The target is a phosphohistidine phosphatase from Nitrosocosmicus. The binder, an antibody Fv, sits on a site made of helices and adjoining loops, with an acidic helical patch, a basic loop and a few exposed hydrophobic side chains.

Target sequence: MRVNGAENIHKVLLILRHAKSSWKDKKVDDHDRPLNKRGRREAIKMGEHLKKMNILPDTIITSSALRAIETTKYLCRYSGYNNLVEVNFSLHRGGVEAYINALDTVSNDKQKLLIIGHNPDLEELASILINRKIRIPTCTIVQLKLSIENWRSIDLHCNFRSELVDIWRPKKIE

Starting Fv: VH: QVQLVQSGAEVKKPGASVKVSCKAFGYTSTRYAMHWVRQAPGQGLEWVGWIYFEIGITRYAQKFQGRVTMTRDTSISTAYMELSRLRSDDTAVYYCARGYLTDEYGLDSWGQGTMVTVSS VL: DIQMTQSPSSVSASVGDRVTIACQASQYIEDALNWYQQRPGKAPQLLIYKASTLQSGVPSRFSGSGSGTDFTLTINSLQPEDFATYYCQQDFIFPYTFGGGTKLEIK

Here is the predicted structure of the unmutated complex.
Amino acid sequence: MRVNGAENIHKVLLILRHAKSSWKDKKVDDHDRPLNKRGRREAIKMGEHLKKMNILPDTIITSSALRAIETTKYLCRYSGYNNLVEVNFSLHRGGVEAYINALDTVSNDKQKLLIIGHNPDLEELASILINRKIRIPTCTIVQLKLSIENWRSIDLHCNFRSELVDIWRPKKIE
Amino acid sequence: QVQLVQSGAEVKKPGASVKVSCKAFGYTSTRYAMHWVRQAPGQGLEWVGWIYFEIGITRYAQKFQGRVTMTRDTSISTAYMELSRLRSDDTAVYYCARGYLTDEYGLDSWGQGTMVTVSS
Amino acid sequence: DIQMTQSPSSVSASVGDRVTIACQASQYIEDALNWYQQRPGKAPQLLIYKASTLQSGVPSRFSGSGSGTDFTLTINSLQPEDFATYYCQQDFIFPYTFGGGTKLEIK
């Protein structure tokens, strides 16, 4: 929370698209496709980046899809995050509304949330919130500042201010 | 093939409202944005706003905020634009056009246009 | 709002000519630039999206280039059906905005 006068109330939303998954085994259901080698490397790199930037979330919500779960595990291990990780089954194929519903459940004492999921839903969510098109390649983190006091105030009509603070892509960070 | 068919021409007096419809054929997904674009006689194209068909979220250009309402009926694949408190400079052809919220495909299908004439 | 400046406002050319139309955005829009053709009395039709990608069914004599703020539509070997008005349009941020148009007339 920034203290710049009495009116600097906001939440931080970090949006992460899962890392690159394997297409090698056609018999595996989509929900259960694992990360490939590049995906594992990039998830590790992004975890290290969160630690370096001192931008650890207070809580994490992840899709139940294996590629999201694996992304989360590598991210947590290499960022040093060891708090609650909530698995939400609706984030796999539940549309943008599933993400809003998940955010709505977050306790107001949490200031910084990381949500891990899938396109096109993540791109749609971010685009609606910031009023412009945004691309979210695999393993990319988008940082948003939401001028809300409570997570329950978040909605798709955006009766609050949303600001794109940063985008971290694994290919563009050191 | 995707086709957008709009309602017919309308003549209105200043202060009235108009509601233009746009029915989509040949496309079963609701994961698209319907845009409304107008063109005054002899003038260029002006974006009015969009509605995201799946969930009904709207965004309007500032100059139309408070006078325009966009709705849709997913059961008949139809989008609507209603413009209220009409004035003579609202005389234009109003187009619906299909785009996508996040995809980079442009406005890839256009309705035939609906002429709205506002005269006393 | 992002202003789109299109030039020239009109051009006269002959069948077989090469024509170039410029479009400049008032701020950076990556490659979020589309081109439309509008024949008299008809709705616009998408020609090019994402600065340089031809829409399905558009002849290869049309091409687009540019990124950032400066964009170009080129028509090689002009055909009779190409005499129309051309608009650029950004889809980077709402509200979407269009260029003022370029009327291409037969000489």

The structures and binding outcomes here are all computed predictions, not measurements. Numbering is sequential along each chain and follows no antibody scheme. Each trial is made on, and compared with, the working design, meaning the best one so far.

## Trial 1: heavy-chain 59 and light-chain 31

Owing to heavy-chain Arg59Lys + light-chain Asp31Tyr, the complex is predicted to weaken sharply. In the working design, Arg59 in CDR-H2 hydrogen-bonds to the target's Asn131 and Ile128 backbone, while Asp31 in CDR-L1 forms a salt bridge with target Arg135. Lysine may be unable to span both partners, and tyrosine has no charge. The variant has no reliable pose, however, and the two effects cannot be separated.

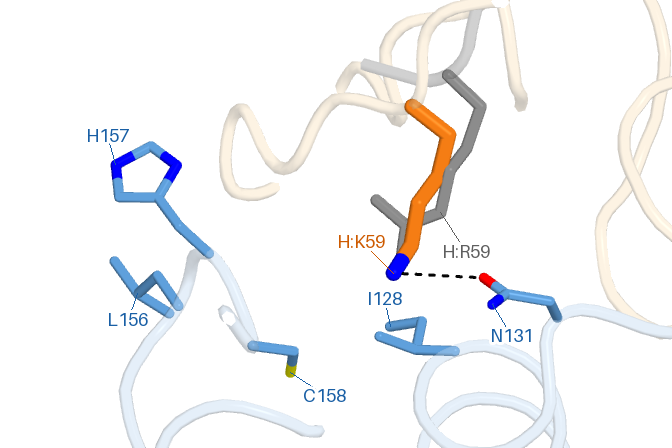
Heavy-chain Arg59Lys, with the old side chain in gray, the new one in orange, and target residues including Ile128 and Asn131 in blue. Throughout, dashed lines are the polar contacts of just the one model drawn; a bond that most other predictions lack is treated as absent in the text.

## Trial 2: heavy-chain 31

For the heavy-chain Arg31Asn variant, predicted binding is far worse. Arg31 in CDR-H1 lies against target Pro120 and forms salt bridges with Asp121 and Glu124 in the acidic patch. The variant cannot be placed with confidence, but a short, neutral asparagine would presumably lose both bridges.

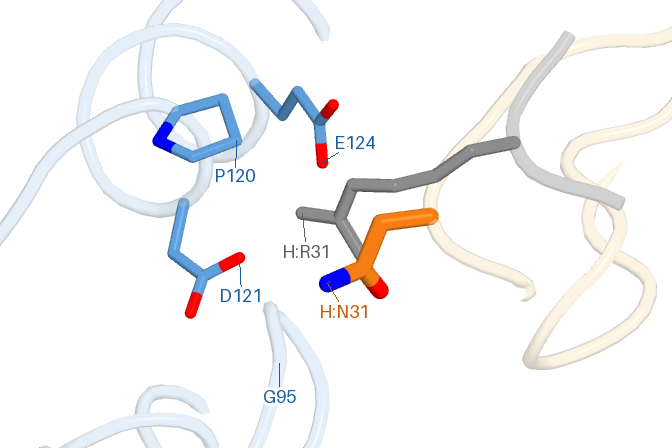
Heavy-chain Arg31Asn with target Pro120, Asp121 and Glu124.

## Trial 3: light-chain 93

Our calculations indicate that light-chain Ile93Glu strongly disfavors complex formation. Ile93 in CDR-L3 rests against target Arg132. An acid beside an arginine looks attractive, yet no dependable pose emerges. My inference is that this position needs nonpolar contact with the arginine more than an opposite charge.

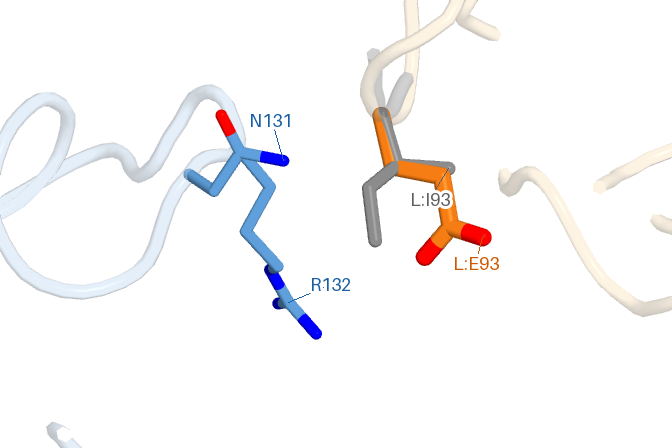
Light-chain Ile93Glu overlaid on the working design's pose, with target Asn131 and Arg132.

## Trial 4: heavy-chain 102

With heavy-chain Thr102Trp, the modelled complex weakens greatly. Thr102 in CDR-H3 sits against the target helix at Glu123 and Glu124. There is probably no room for an indole so close to the helix, although the variant's placement is too uncertain to show a clash.

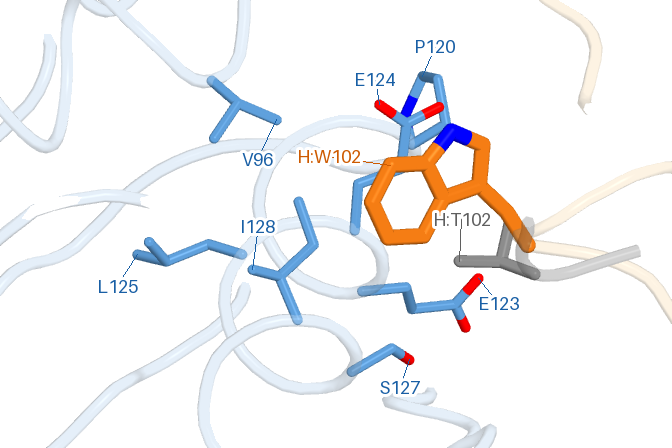
Heavy-chain Thr102Trp overlaid on the working design's pose, with target residues including Glu123, Glu124 and Ser127.

## Trial 5: light-chain 91

The light-chain Asp91Lys variant is expected to bind far worse. Asp91 in CDR-L3 makes a salt bridge with target Lys133. The new contacts are unresolved, but reversing the charge would likely turn that attraction into repulsion.

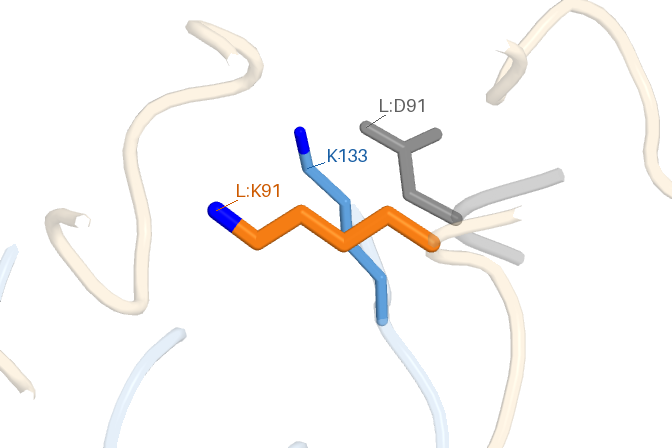
Light-chain Asp91Lys with target Lys133.

## Trial 6: heavy-chain 101 and 104

By our calculations, heavy-chain Leu101Pro + Glu104Arg heavily disfavors the complex. In CDR-H3, Leu101 packs against target Glu124 and Ile128, and Glu104 pairs with target Arg135. Proline could distort the loop, and the new arginine could repel Arg135. With two changes and no trustworthy pose, either or both may be responsible.

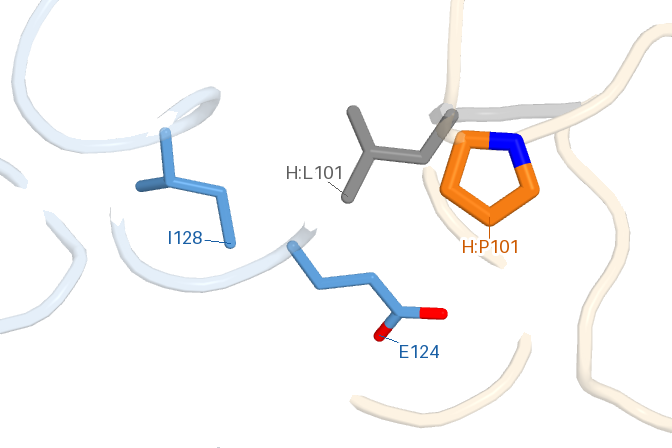
Heavy-chain Leu101Pro overlaid on the working design's pose, with target Glu124 and Ile128.

## Trial 7: heavy-chain 31

Owing to heavy-chain Arg31Gln, the predicted complex is much weaker, and its geometry is uncertain. Glutamine reaches farther than asparagine and can donate hydrogen bonds, but it cannot reproduce the arginine's salt bridges to target Asp121 and Glu124. A longer polar side chain is apparently not enough.

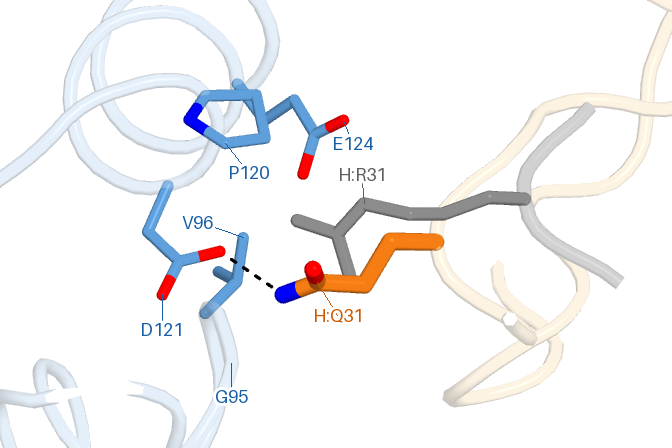
Heavy-chain Arg31Gln with target Pro120, Asp121 and Glu124.

## Trial 8: heavy-chain 59

For the heavy-chain Arg59Leu variant, computed binding is far poorer, with no settled pose. A leucine side chain cannot hydrogen-bond to the target's Ile128 backbone or Asn131, which plausibly explains the loss. Unlike trial 1, this result belongs to position 59 alone.

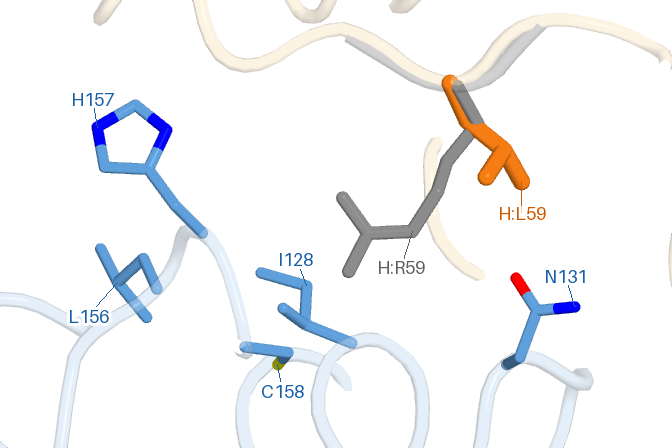
Heavy-chain Arg59Leu overlaid on the working design's pose, with target Ile128, Asn131 and Leu156.

## Trial 9: heavy-chain 57 and light-chain 31

Our calculations indicate that heavy-chain Ile57Gln + light-chain Asp31Tyr strongly disfavors binding. No reliable pose results, but I would expect glutamine to suit target Leu156 less well than isoleucine does, and tyrosine again gives up the salt bridge to target Arg135. Asp31Tyr appears in both this pair and trial 1, which makes it a suspect without isolating its effect.

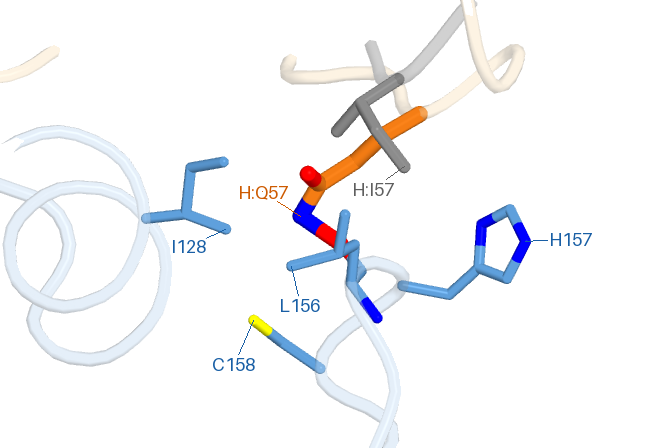
Heavy-chain Ile57Gln with target Ile128, Leu156 and His157.

## Trial 10: light-chain 91

With light-chain Asp91Tyr, the complex is predicted to weaken. The salt bridge to target Lys133 is no longer possible, and the tyrosine's position is uncertain. The penalty is smaller than for lysine, consistent with removing a favorable charge costing less than reversing it.

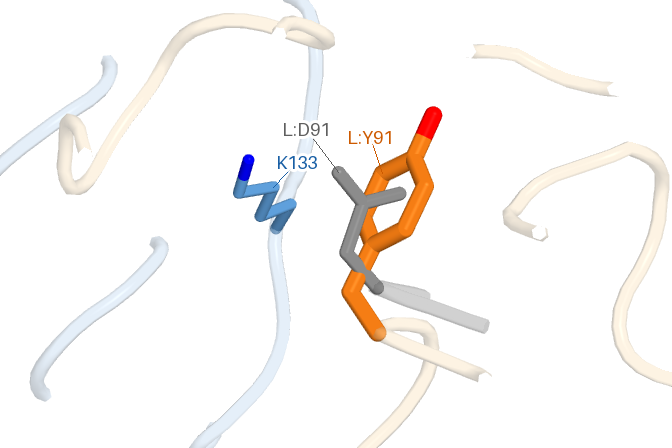
Light-chain Asp91Tyr with target Lys133.

## Trial 11: heavy-chain 101

For the heavy-chain Leu101His variant, modelled binding is far worse. Leucine offers an aliphatic surface to target Ile128 and Glu124, and a flat, polar imidazole is probably a poor substitute. There is no firm pose to confirm this, but position 101 is sensitive even with heavy-chain Glu104 left intact.

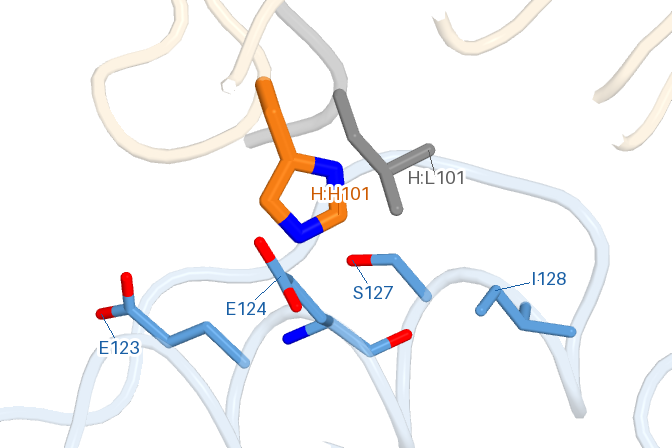
Heavy-chain Leu101His with target Glu124, Ser127 and Ile128.

## Trial 12: heavy-chain 31

In the calculations, heavy-chain Arg31His greatly disfavors complex formation and leaves the binding mode undefined. Histidine is shorter than arginine and mostly uncharged at neutral pH. Together with asparagine and glutamine, it suggests that target Asp121 and Glu124 call for a positive charge on a long side chain.

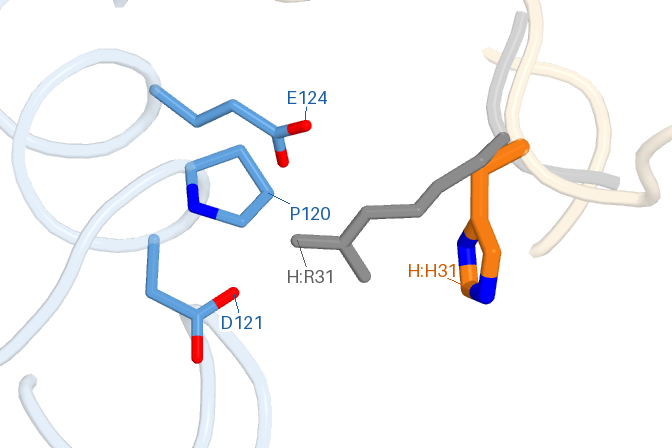
Heavy-chain Arg31His overlaid on the working design's pose, with target Pro120, Asp121 and Glu124.

## Trial 13: heavy-chain 59

Owing to heavy-chain Arg59Ile, the computed complex weakens severely and has no convincing pose. Like leucine, isoleucine offers no side-chain donors to the target's Ile128 backbone or Asn131. Hydrophobic bulk seems unable to replace those hydrogen bonds. The working design is still the starting Fv.

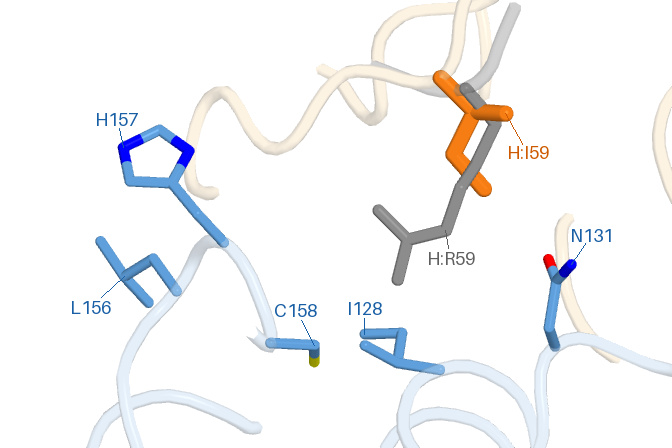
Heavy-chain Arg59Ile with target Ile128, Asn131 and Leu156.

## Trial 14: heavy-chain 102

The heavy-chain Thr102Ser variant is predicted to bind far better, and it becomes the working design. Threonine touches target Glu123 and Glu124, whereas serine keeps only Glu123. Two contacts appear elsewhere: heavy-chain Arg59 hydrogen-bonds to the backbone of target Leu156, and light-chain Glu30 forms a salt bridge with target Arg132.

Removing one methyl group may let the Fv settle more comfortably against the helix. That reading also fits the large loss with tryptophan, since both results point to limited space.

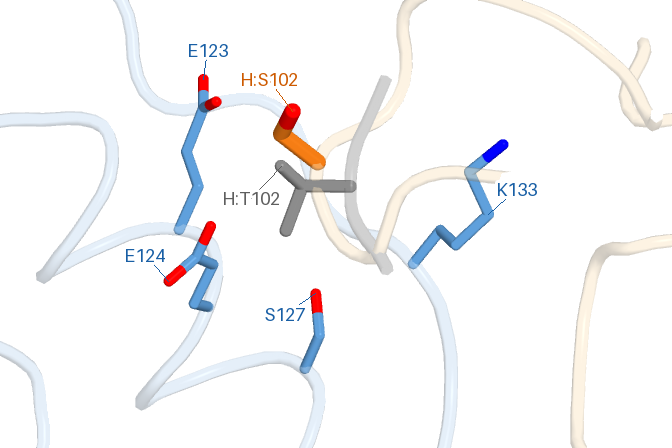
Heavy-chain Thr102Ser with target Glu123, Glu124, Ser127 and Lys133.

## Trial 15: heavy-chain 55

Our calculations indicate that heavy-chain Ile55Leu favors complex formation, so it joins Thr102Ser in the working design. Isoleucine at this CDR-H2 position contacts target Glu97 and Leu156, while leucine contacts Glu97 and Val96. The two side chains are the same size, so the gain probably comes from shape, with the branch one carbon farther out fitting better against Val96.

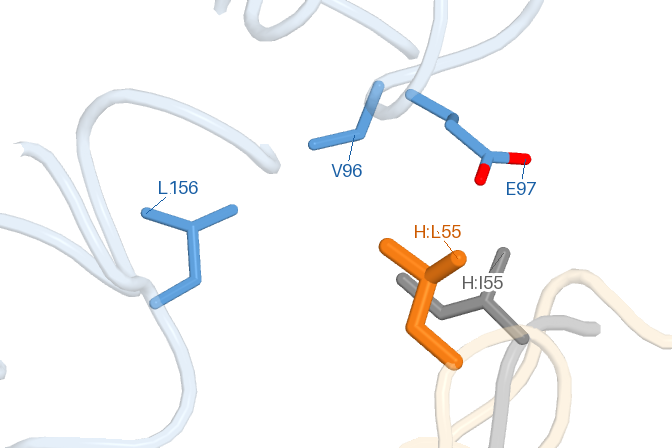
Heavy-chain Ile55Leu with target Val96, Glu97 and Leu156.

## Trial 16: heavy-chain 54

With heavy-chain Glu54Ser, the predicted strength of the complex stays about the same, and the mutation is not carried forward. Neither glutamate nor serine makes a persistent contact with the target, which may be why a change in both size and charge matters so little.

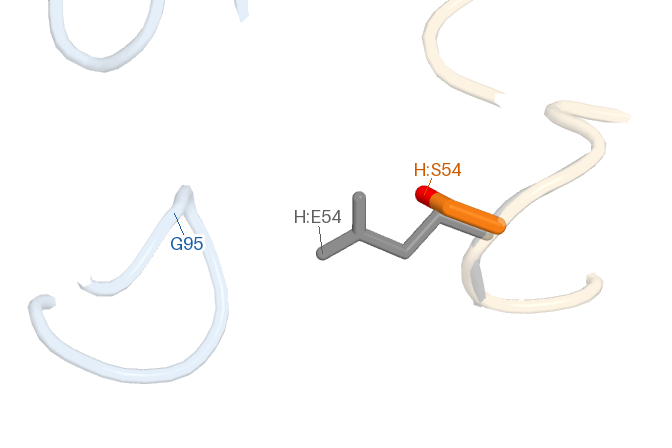
Heavy-chain Glu54Ser with target Gly95.

## Trial 17: light-chain 94 and 96

For the light-chain Phe94Leu + Tyr96Val variant, predicted binding is better, and both mutations are kept. Leu94 does what Phe94 does in the working design, lying against target Asn131 and sharing a backbone-to-backbone hydrogen bond with it. Tyr96 only grazes target Lys133, and Val96 makes no lasting contact. Elsewhere, a hydrogen bond from the backbone of heavy-chain Leu101 to target Ser127 is lost. These contacts do not explain the gain, and neither mutation can be credited alone.

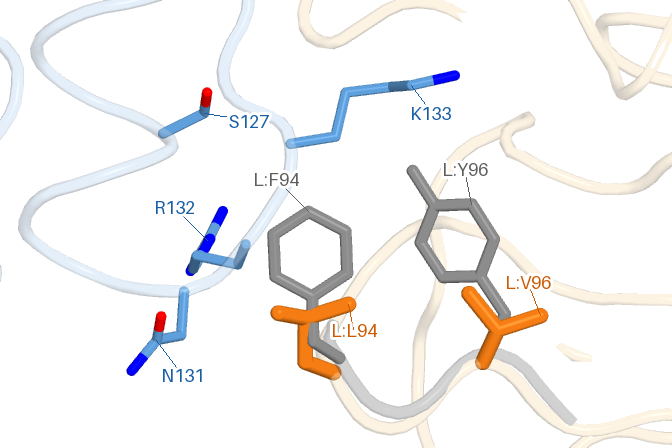
Light-chain Phe94Leu + Tyr96Val with target Ser127, Asn131, Arg132 and Lys133.

## The resulting design

The best design overall carries heavy-chain Ile55Leu + Thr102Ser and light-chain Phe94Leu + Tyr96Val. It is predicted to bind far better than the starting Fv, and its interface is modelled with confidence.

Final Fv: VH: QVQLVQSGAEVKKPGASVKVSCKAFGYTSTRYAMHWVRQAPGQGLEWVGWIYFELGITRYAQKFQGRVTMTRDTSISTAYMELSRLRSDDTAVYYCARGYLSDEYGLDSWGQGTMVTVSS VL: DIQMTQSPSSVSASVGDRVTIACQASQYIEDALNWYQQRPGKAPQLLIYKASTLQSGVPSRFSGSGSGTDFTLTINSLQPEDFATYYCQQDFILPVTFGGGTKLEIK

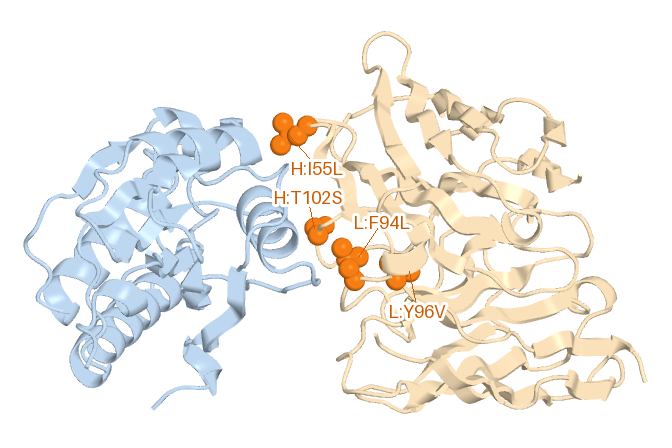
The whole final complex, with the target in pale blue, the binder in pale orange, and side chains that differ from the start as orange spheres.

## What this target wants

The predictions favor matching charges on both sides of the site. Heavy-chain Arg31 meets the target's acidic Asp121 and Glu124, while light-chain Asp91 and Asp31 meet its basic Lys133 and Arg135, although Asp31 is tested only in paired mutations. Heavy-chain 59 does best as arginine, which in the final model hydrogen-bonds to target Asn131 and the backbones of Ile128 and Leu156. The salt bridges from heavy-chain Glu104 and light-chain Glu30 do not persist in that model, so I would give them less weight.

Around these polar anchors, the predictions favor aliphatic side chains: heavy-chain Leu101 against target Glu124 and Ile128, heavy-chain Leu55 against Val96 and Glu97, and light-chain Ile93 against Arg132. Heavy-chain Ile57, against target Leu156, probably belongs in this group too. Heavy-chain 102 does best small, as a serine that ends up beside target Pro120. Light-chain Leu94 and Val96 are favored as a pair, with the backbone of light-chain 92 and 94 hydrogen-bonded to that of target Lys133 and Asn131.

The changes to avoid, by these predictions, are replacing either of the two heavy-chain arginines, removing or reversing the charge at light-chain 91, adding bulk at heavy-chain 102, and putting polar side chains at heavy-chain 101 or light-chain 93, even where a neighboring target charge seems to invite one.